Researcher: The target is a nucleotide-binding universal stress UspA family protein from Polynucleobacter.

Target sequence: MFKHLLVPVDGSDVSKKSLKKVAALAKSDKAAITLTYVSDPTPPMVYSDSTMGYGISQKDHQKVCAAFATDVFKKSIALLGAGIKVNTVHISNSDLSEGILDAAKKAKADVIVMASHKRTGIKGLLLGSEAHQVIVHAKLPVLVLS

Starting minibinder: MRRRRRLSPEQAVELFEFYLRFLLKKFRESPGVSIDDFIRLVYRFKRQFIEYGAAYPFDFNENLRPLFEAQVEAVIEEAKQ

Modeller: All structures and binding changes here are computed predictions, not laboratory measurements.

Researcher: Binder Y52, in helix 2, has no lasting contact with the target. How would a Y52Q variant fare against the starting design, our first reference?

Modeller: Likely on par, so the reference stays. Glutamine makes no lasting contact either, which probably explains the indifference.

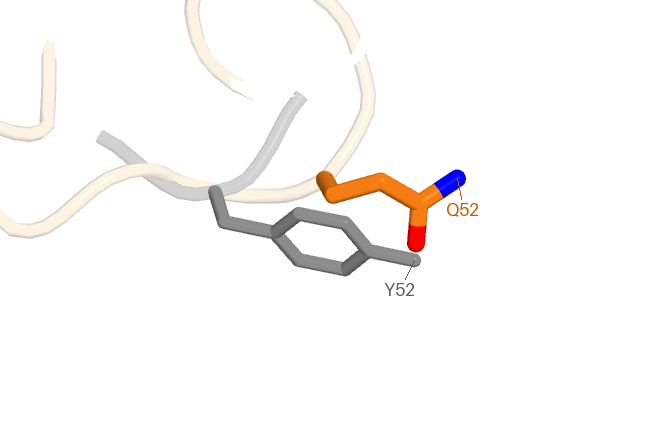
Y52Q is shown with the old side chain gray and the new one orange; target residues, blue in close-ups, are too distant to appear. In every panel, a dashed line is a polar contact in that particular model; a bond that most other predictions lack is treated as absent in the text.

Researcher: In helix 1, Q11 lies against target D10, G11 and S12, hydrogen-bonding to the D10 backbone, while F18 covers target A67, F68 and D71. What is the prediction for Q11E+F18L?

Modeller: Complex formation is predicted to be disfavoured. E11 reaches target Y37 and F68 but puts its negative charge near D10, and L18 keeps only target F68. Repulsion and reduced packing could both contribute.

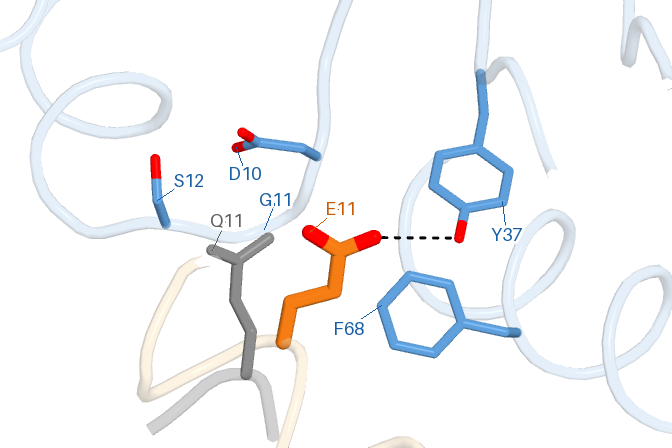
Q11E is shown with target D10, G11, S12, Y37 and F68.

Researcher: Like Y52, binder F49 in helix 2 has no regular partner on the target. Does F49Y+Y52Q gain affinity?

Modeller: Yes, predicted affinity improves, and both edits enter the reference. Neither new residue engages the target, so contacts don't explain it. Since Y52Q alone is neutral, F49Y or the combination seems responsible.

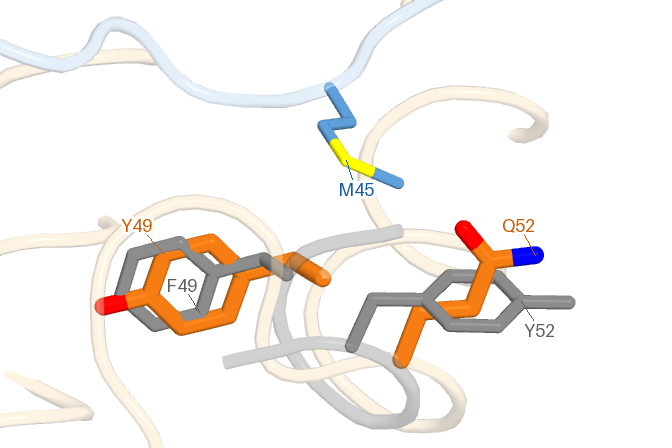
F49Y+Y52Q is shown with target M45.

Researcher: Binder loop residue R5 hydrogen-bonds to the backbone of target V38 and touches L96. K26, in helix 1, rests on target Y54 and salt-bridges D60. Where does R5K+K26Q stand?

Modeller: Behind the reference in predicted binding. K5 keeps the backbone bond but loses target L96. Q26 touches target Y54 and bonds to the G55 backbone, but a neutral amide cannot form the salt bridge. Either loss may matter.

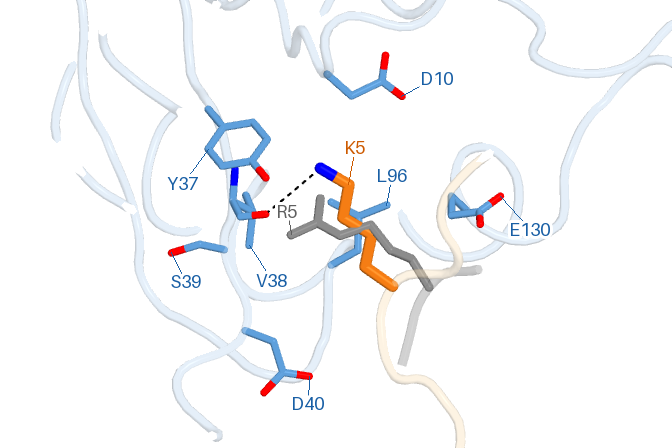
R5K is shown with target residues including V38 and L96.

Researcher: Binder L7, in a loop, has no stable contact, while F18 sits on target A67, F68 and D71. Tell me what L7R+F18P does to affinity.

Modeller: It lowers predicted affinity sharply, and the binder cannot be placed reliably. Proline removes the aromatic ring and lacks the backbone hydrogen a helix needs, making it a plausible cause, though this variant doesn't separate the edits.

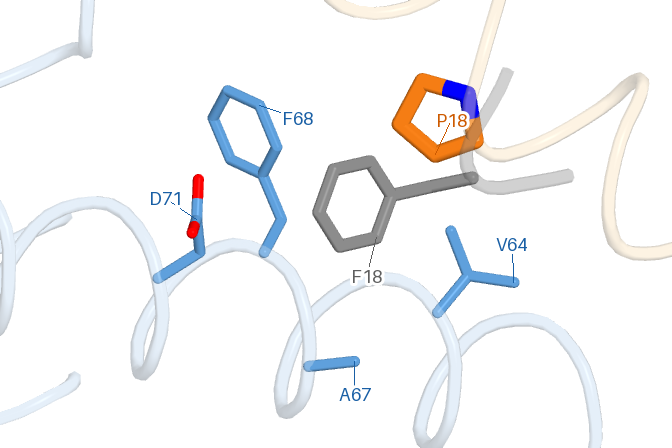
F18P is shown with target V64, A67, F68 and D71.

Researcher: L15, in helix 1, touches target F68. Were the binder to carry L15F, how would it fare?

Modeller: Likely better, and this becomes the reference. F15 spans target V64 and F68, so the larger ring probably covers that hydrophobic helix face more fully. Elsewhere, binder V33 picks up target Y54, and binder Q48 picks up target V46.

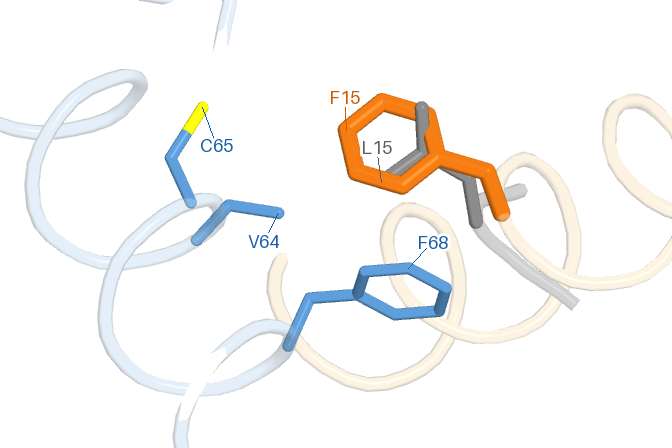
L15F is shown with target V64, C65 and F68.

Researcher: Binder R5 now salt-bridges target D10 and bonds to the V38 backbone. K26 contacts target Y54 and G55 and pairs with D60. Predict the effect of R5Y+K26A.

Modeller: Complex formation is predicted to be strongly disfavoured. Y5 only grazes target Y37 through D40, and A26 hardly reaches target Y54. Losing salt bridges and backbone hydrogen bonds at both sites is the likely cost.

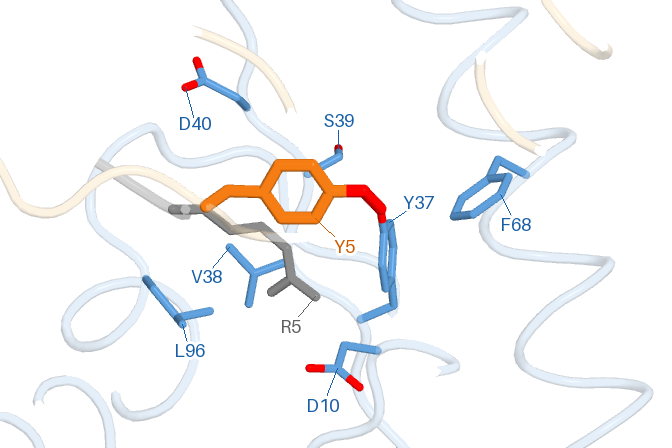
R5Y is shown with target residues including D10, Y37, V38, S39 and D40.

Researcher: Binder L7 still lacks a partner, and D37, in helix 2, hydrogen-bonds to target S48 and S50. Is L7R+D37A a gain in affinity?

Modeller: Yes, modelled affinity improves, and both edits are carried forward. R7 takes over the bond to target V38 from binder R5, while A37 only brushes target S48 and Y54. Binder A55 and P57 also settle against target P44 and D40, respectively. Neither edit can take sole credit, but L7R's presence here points to proline as the problem in L7R+F18P.

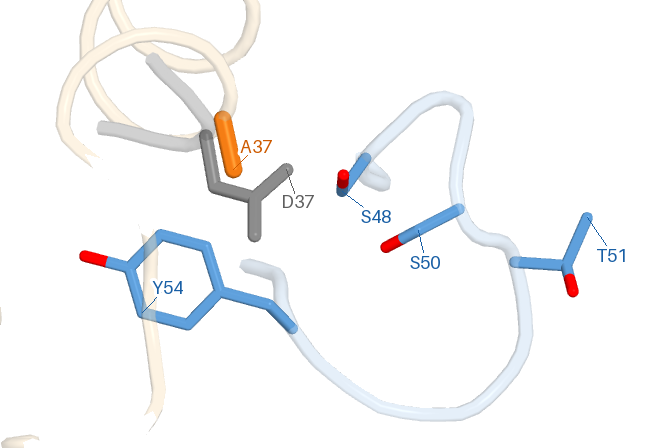
D37A is shown with target S48, S50, T51 and Y54.

Researcher: Binder Q11 bonds to the backbone of target D10 and S12. E14, also in helix 1, touches target F68 and salt-bridges K75, though it lies near the like-charged D71. Where does Q11H+E14G stand?

Modeller: It is predicted to fall behind the reference. H11 meets target D10, Y37 and F68 but gives up the backbone bonds, and G14 loses the salt bridge. Those losses, perhaps with glycine loosening the helix, may outweigh any relief from repulsion.

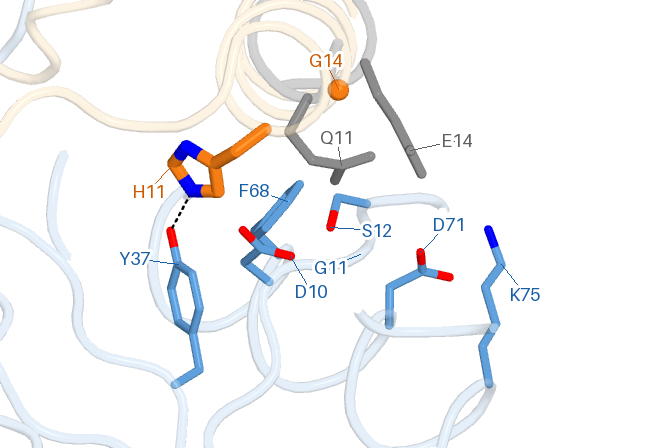
Q11H+E14G is shown with target residues including D10, S12, Y37, F68 and K75.

Researcher: Binder F18 lies across target A67, F68 and the acidic D71. What does F18K do to affinity?

Modeller: It greatly lowers computed affinity. K18 still touches target A67 and F68 and even salt-bridges D71, but the binder shifts. An added charge pair apparently cannot replace a broad aromatic surface here.

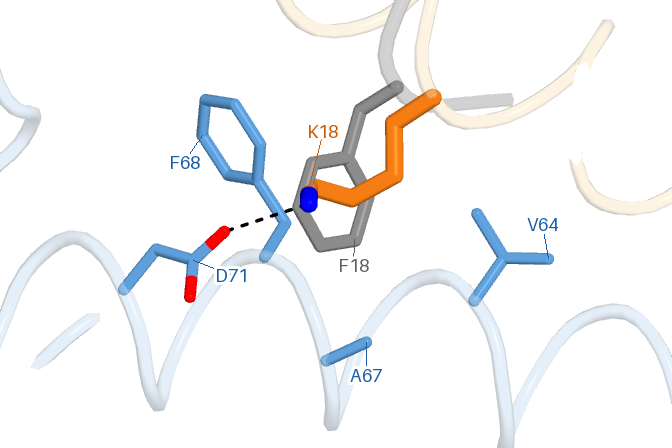
F18K is shown with target V64, A67, F68 and D71.

Researcher: F45, in helix 2, nestles among target P44, V46 and I56. How would the binder fare with F45Y?

Modeller: Likely far worse than the reference. Y45 retains only target P44. This nonpolar patch may have neither room nor a hydrogen-bond partner for the added hydroxyl.

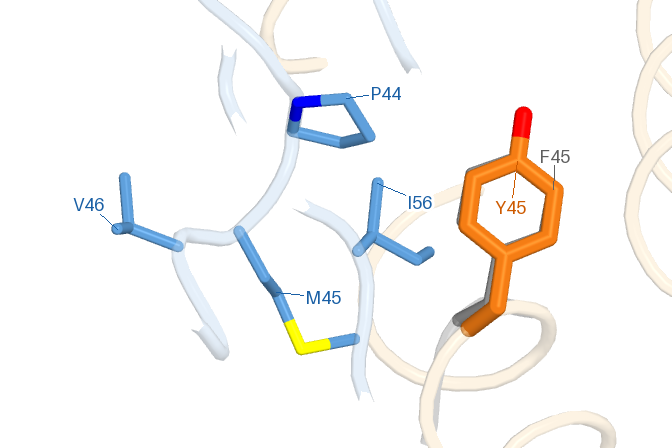
F45Y is shown with target P44, M45, V46 and I56.

Researcher: One helical turn away, binder L41 fits against target V46, Y54, G55 and I56. What is expected of L41A?

Modeller: Complex formation is expected to be heavily disfavoured. The binder moves, and A41 meets target M52 instead. Alanine is probably too short to fill the space leucine occupies against this loop.

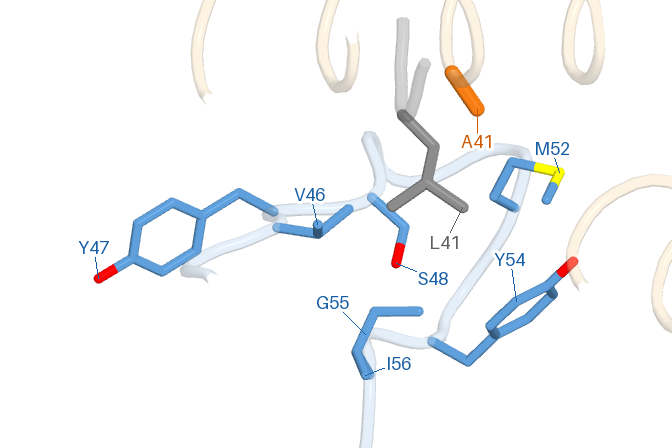
L41A is shown with target residues including V46, M52, Y54, G55 and I56.

Researcher: Binder F15 covers target V64 and F68, and F22, further along helix 1, covers target D60, K63 and V64. Does F15L+F22L improve affinity?

Modeller: No, predicted affinity drops steeply. L15 loses target V64, L22 loses target K63, and the binder is displaced. Undoing the favourable L15F probably contributes, so the share due to F22L is uncertain.

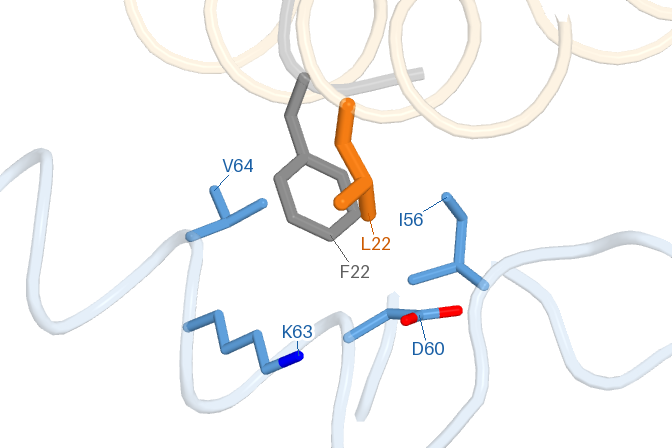
F22L is shown with target I56, D60, K63 and V64.

Researcher: Binder R7 bonds to the backbone of target V38, while F22 rests on target D60, K63 and V64. Where does R7V+F22V stand?

Modeller: Far behind the reference, by prediction. V7 has no persistent contact, and V22 touches target I56 and D60 in an altered pose. Binder R5 regains the V38 bond, which hints that lost packing matters, though neither edit is isolated.

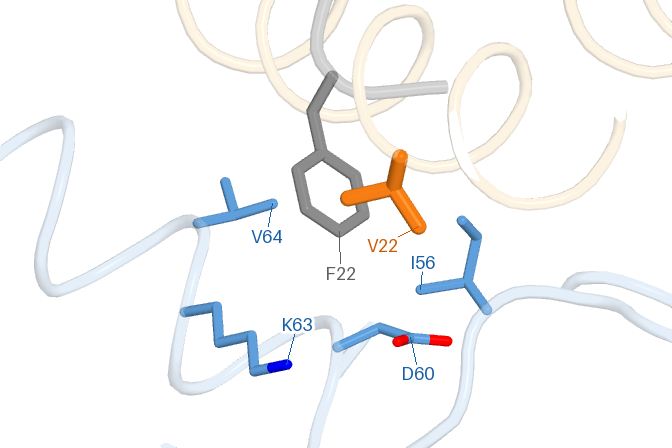
F22V is shown with target I56, D60, K63 and V64.

Researcher: Returning to binder F45, against target P44, V46 and I56, tell me what F45M does to affinity.

Modeller: It lowers modelled affinity. Like tyrosine, methionine keeps only target P44. Being hydrophobic seems insufficient: together, the two variants suggest this patch prefers the shape of an unsubstituted ring.

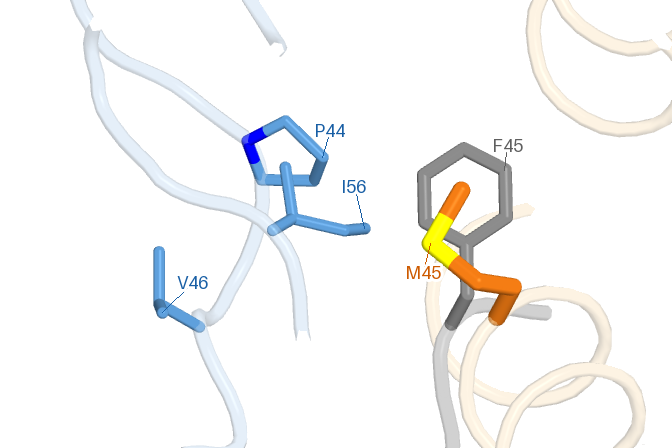
F45M is shown with target P44, V46 and I56.

Researcher: And binder L41, with its contacts to target V46 and Y54 through I56: how would L41G fare?

Modeller: Likely much worse than the reference. The binder repositions, with G41 merely skimming target T51 and M52. As with alanine, missing bulk is the probable cause, and glycine may also destabilise helix 2.

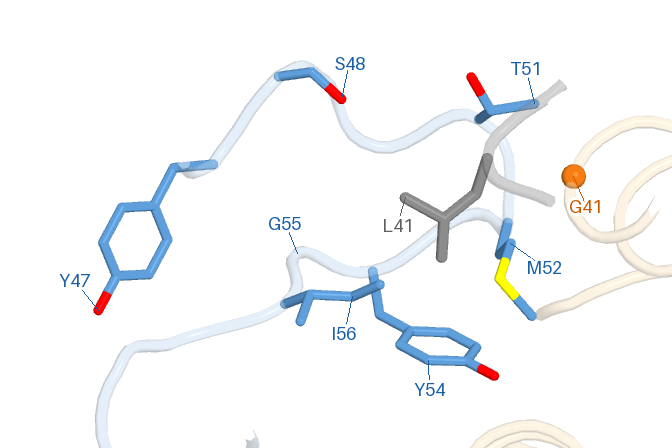
L41G is shown with target residues including T51, M52, Y54, G55 and I56.

Researcher: Binder F27 in helix 1 and F38 in helix 2 each make only glancing contact with target Y54. Predict the outcome of F27M+F38I.

Modeller: Complex formation is predicted to be strongly disfavoured. M27 leans on target Y54, I38 has no lasting contact, and the pose changes, costing binder Q11 its packing against target G11 and S12. Local contacts explain little. The rings may help hold the binder's helices in position.

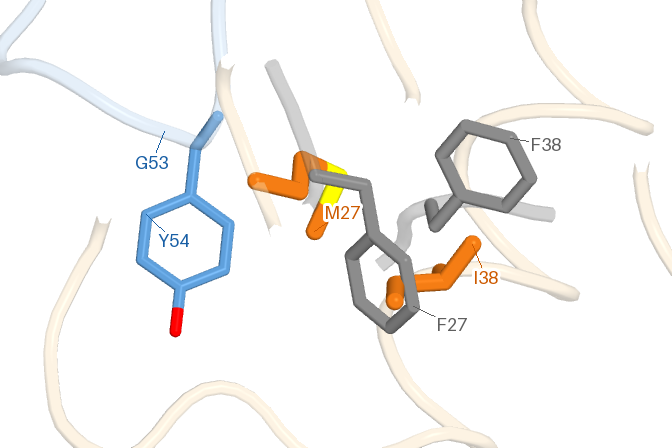
F27M+F38I is shown with target G53 and Y54.

Researcher: Binder loop residue R4 has no consistent target contact in the reference. Is R4N a gain-of-affinity edit?

Modeller: No, it reduces predicted affinity. N4 only brushes target S94, L96, S129 and E130, so the contacts give no clear reason. Weaker long-range attraction to acidic target residues is one possibility.

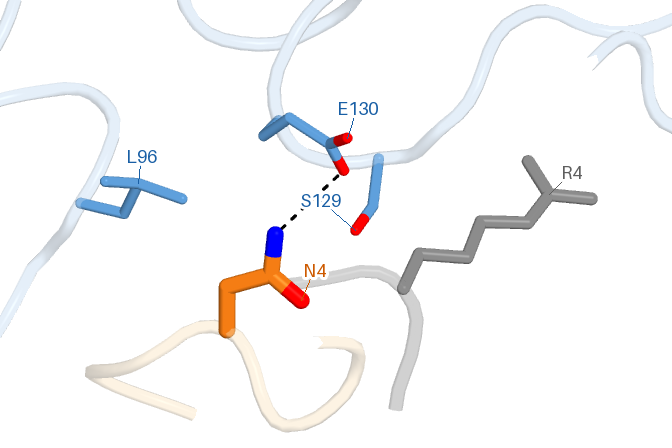
R4N is shown with target L96, S129 and E130, with the old binder overlaid on the new pose.

Researcher: Which design is best overall?

Modeller: The one carrying L7R+L15F+D37A+F49Y+Y52Q. It is predicted to bind far better than the start, with a confidently modelled interface.

Final sequence: MRRRRRRSPEQAVEFFEFYLRFLLKKFRESPGVSIDAFIRLVYRFKRQYIEQGAAYPFDFNENLRPLFEAQVEAVIEEAKQ

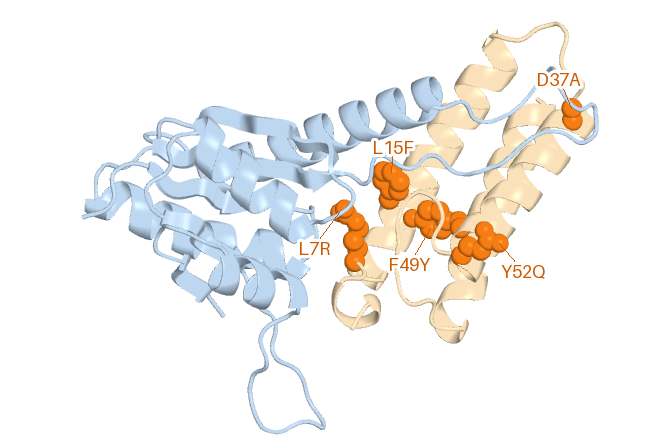
The final complex is shown with the target pale blue, the binder pale orange and side chains that differ from the start as orange spheres.

Researcher: What does this target want from a binder?

Modeller: The predictions favour aromatic packing along the target helix from D60 to D71, supplied by binder F15, F18 and F22, with Y19 hydrogen-bonding to target H61. Single edits support phenylalanine at 15 and 18, while the case for 22 rests on paired edits. Against the target loop from P44 to I56, they favour a bulky nonpolar leucine at binder position 41 and phenylalanine at 45.

Around that core, the favoured design has binder R7 and Q11 bonding to target backbone, and binder E14 and K26 pairing with target K75 and D60, respectively, although these too are only edited in pairs.

The predictions argue against shrinking binder L41, putting lysine or proline at 18, using tyrosine or methionine at 45, and stripping away the polar contacts. They also favour keeping R4 and the F27 and F38 pair, so a binder residue with little target contact is not necessarily free to change.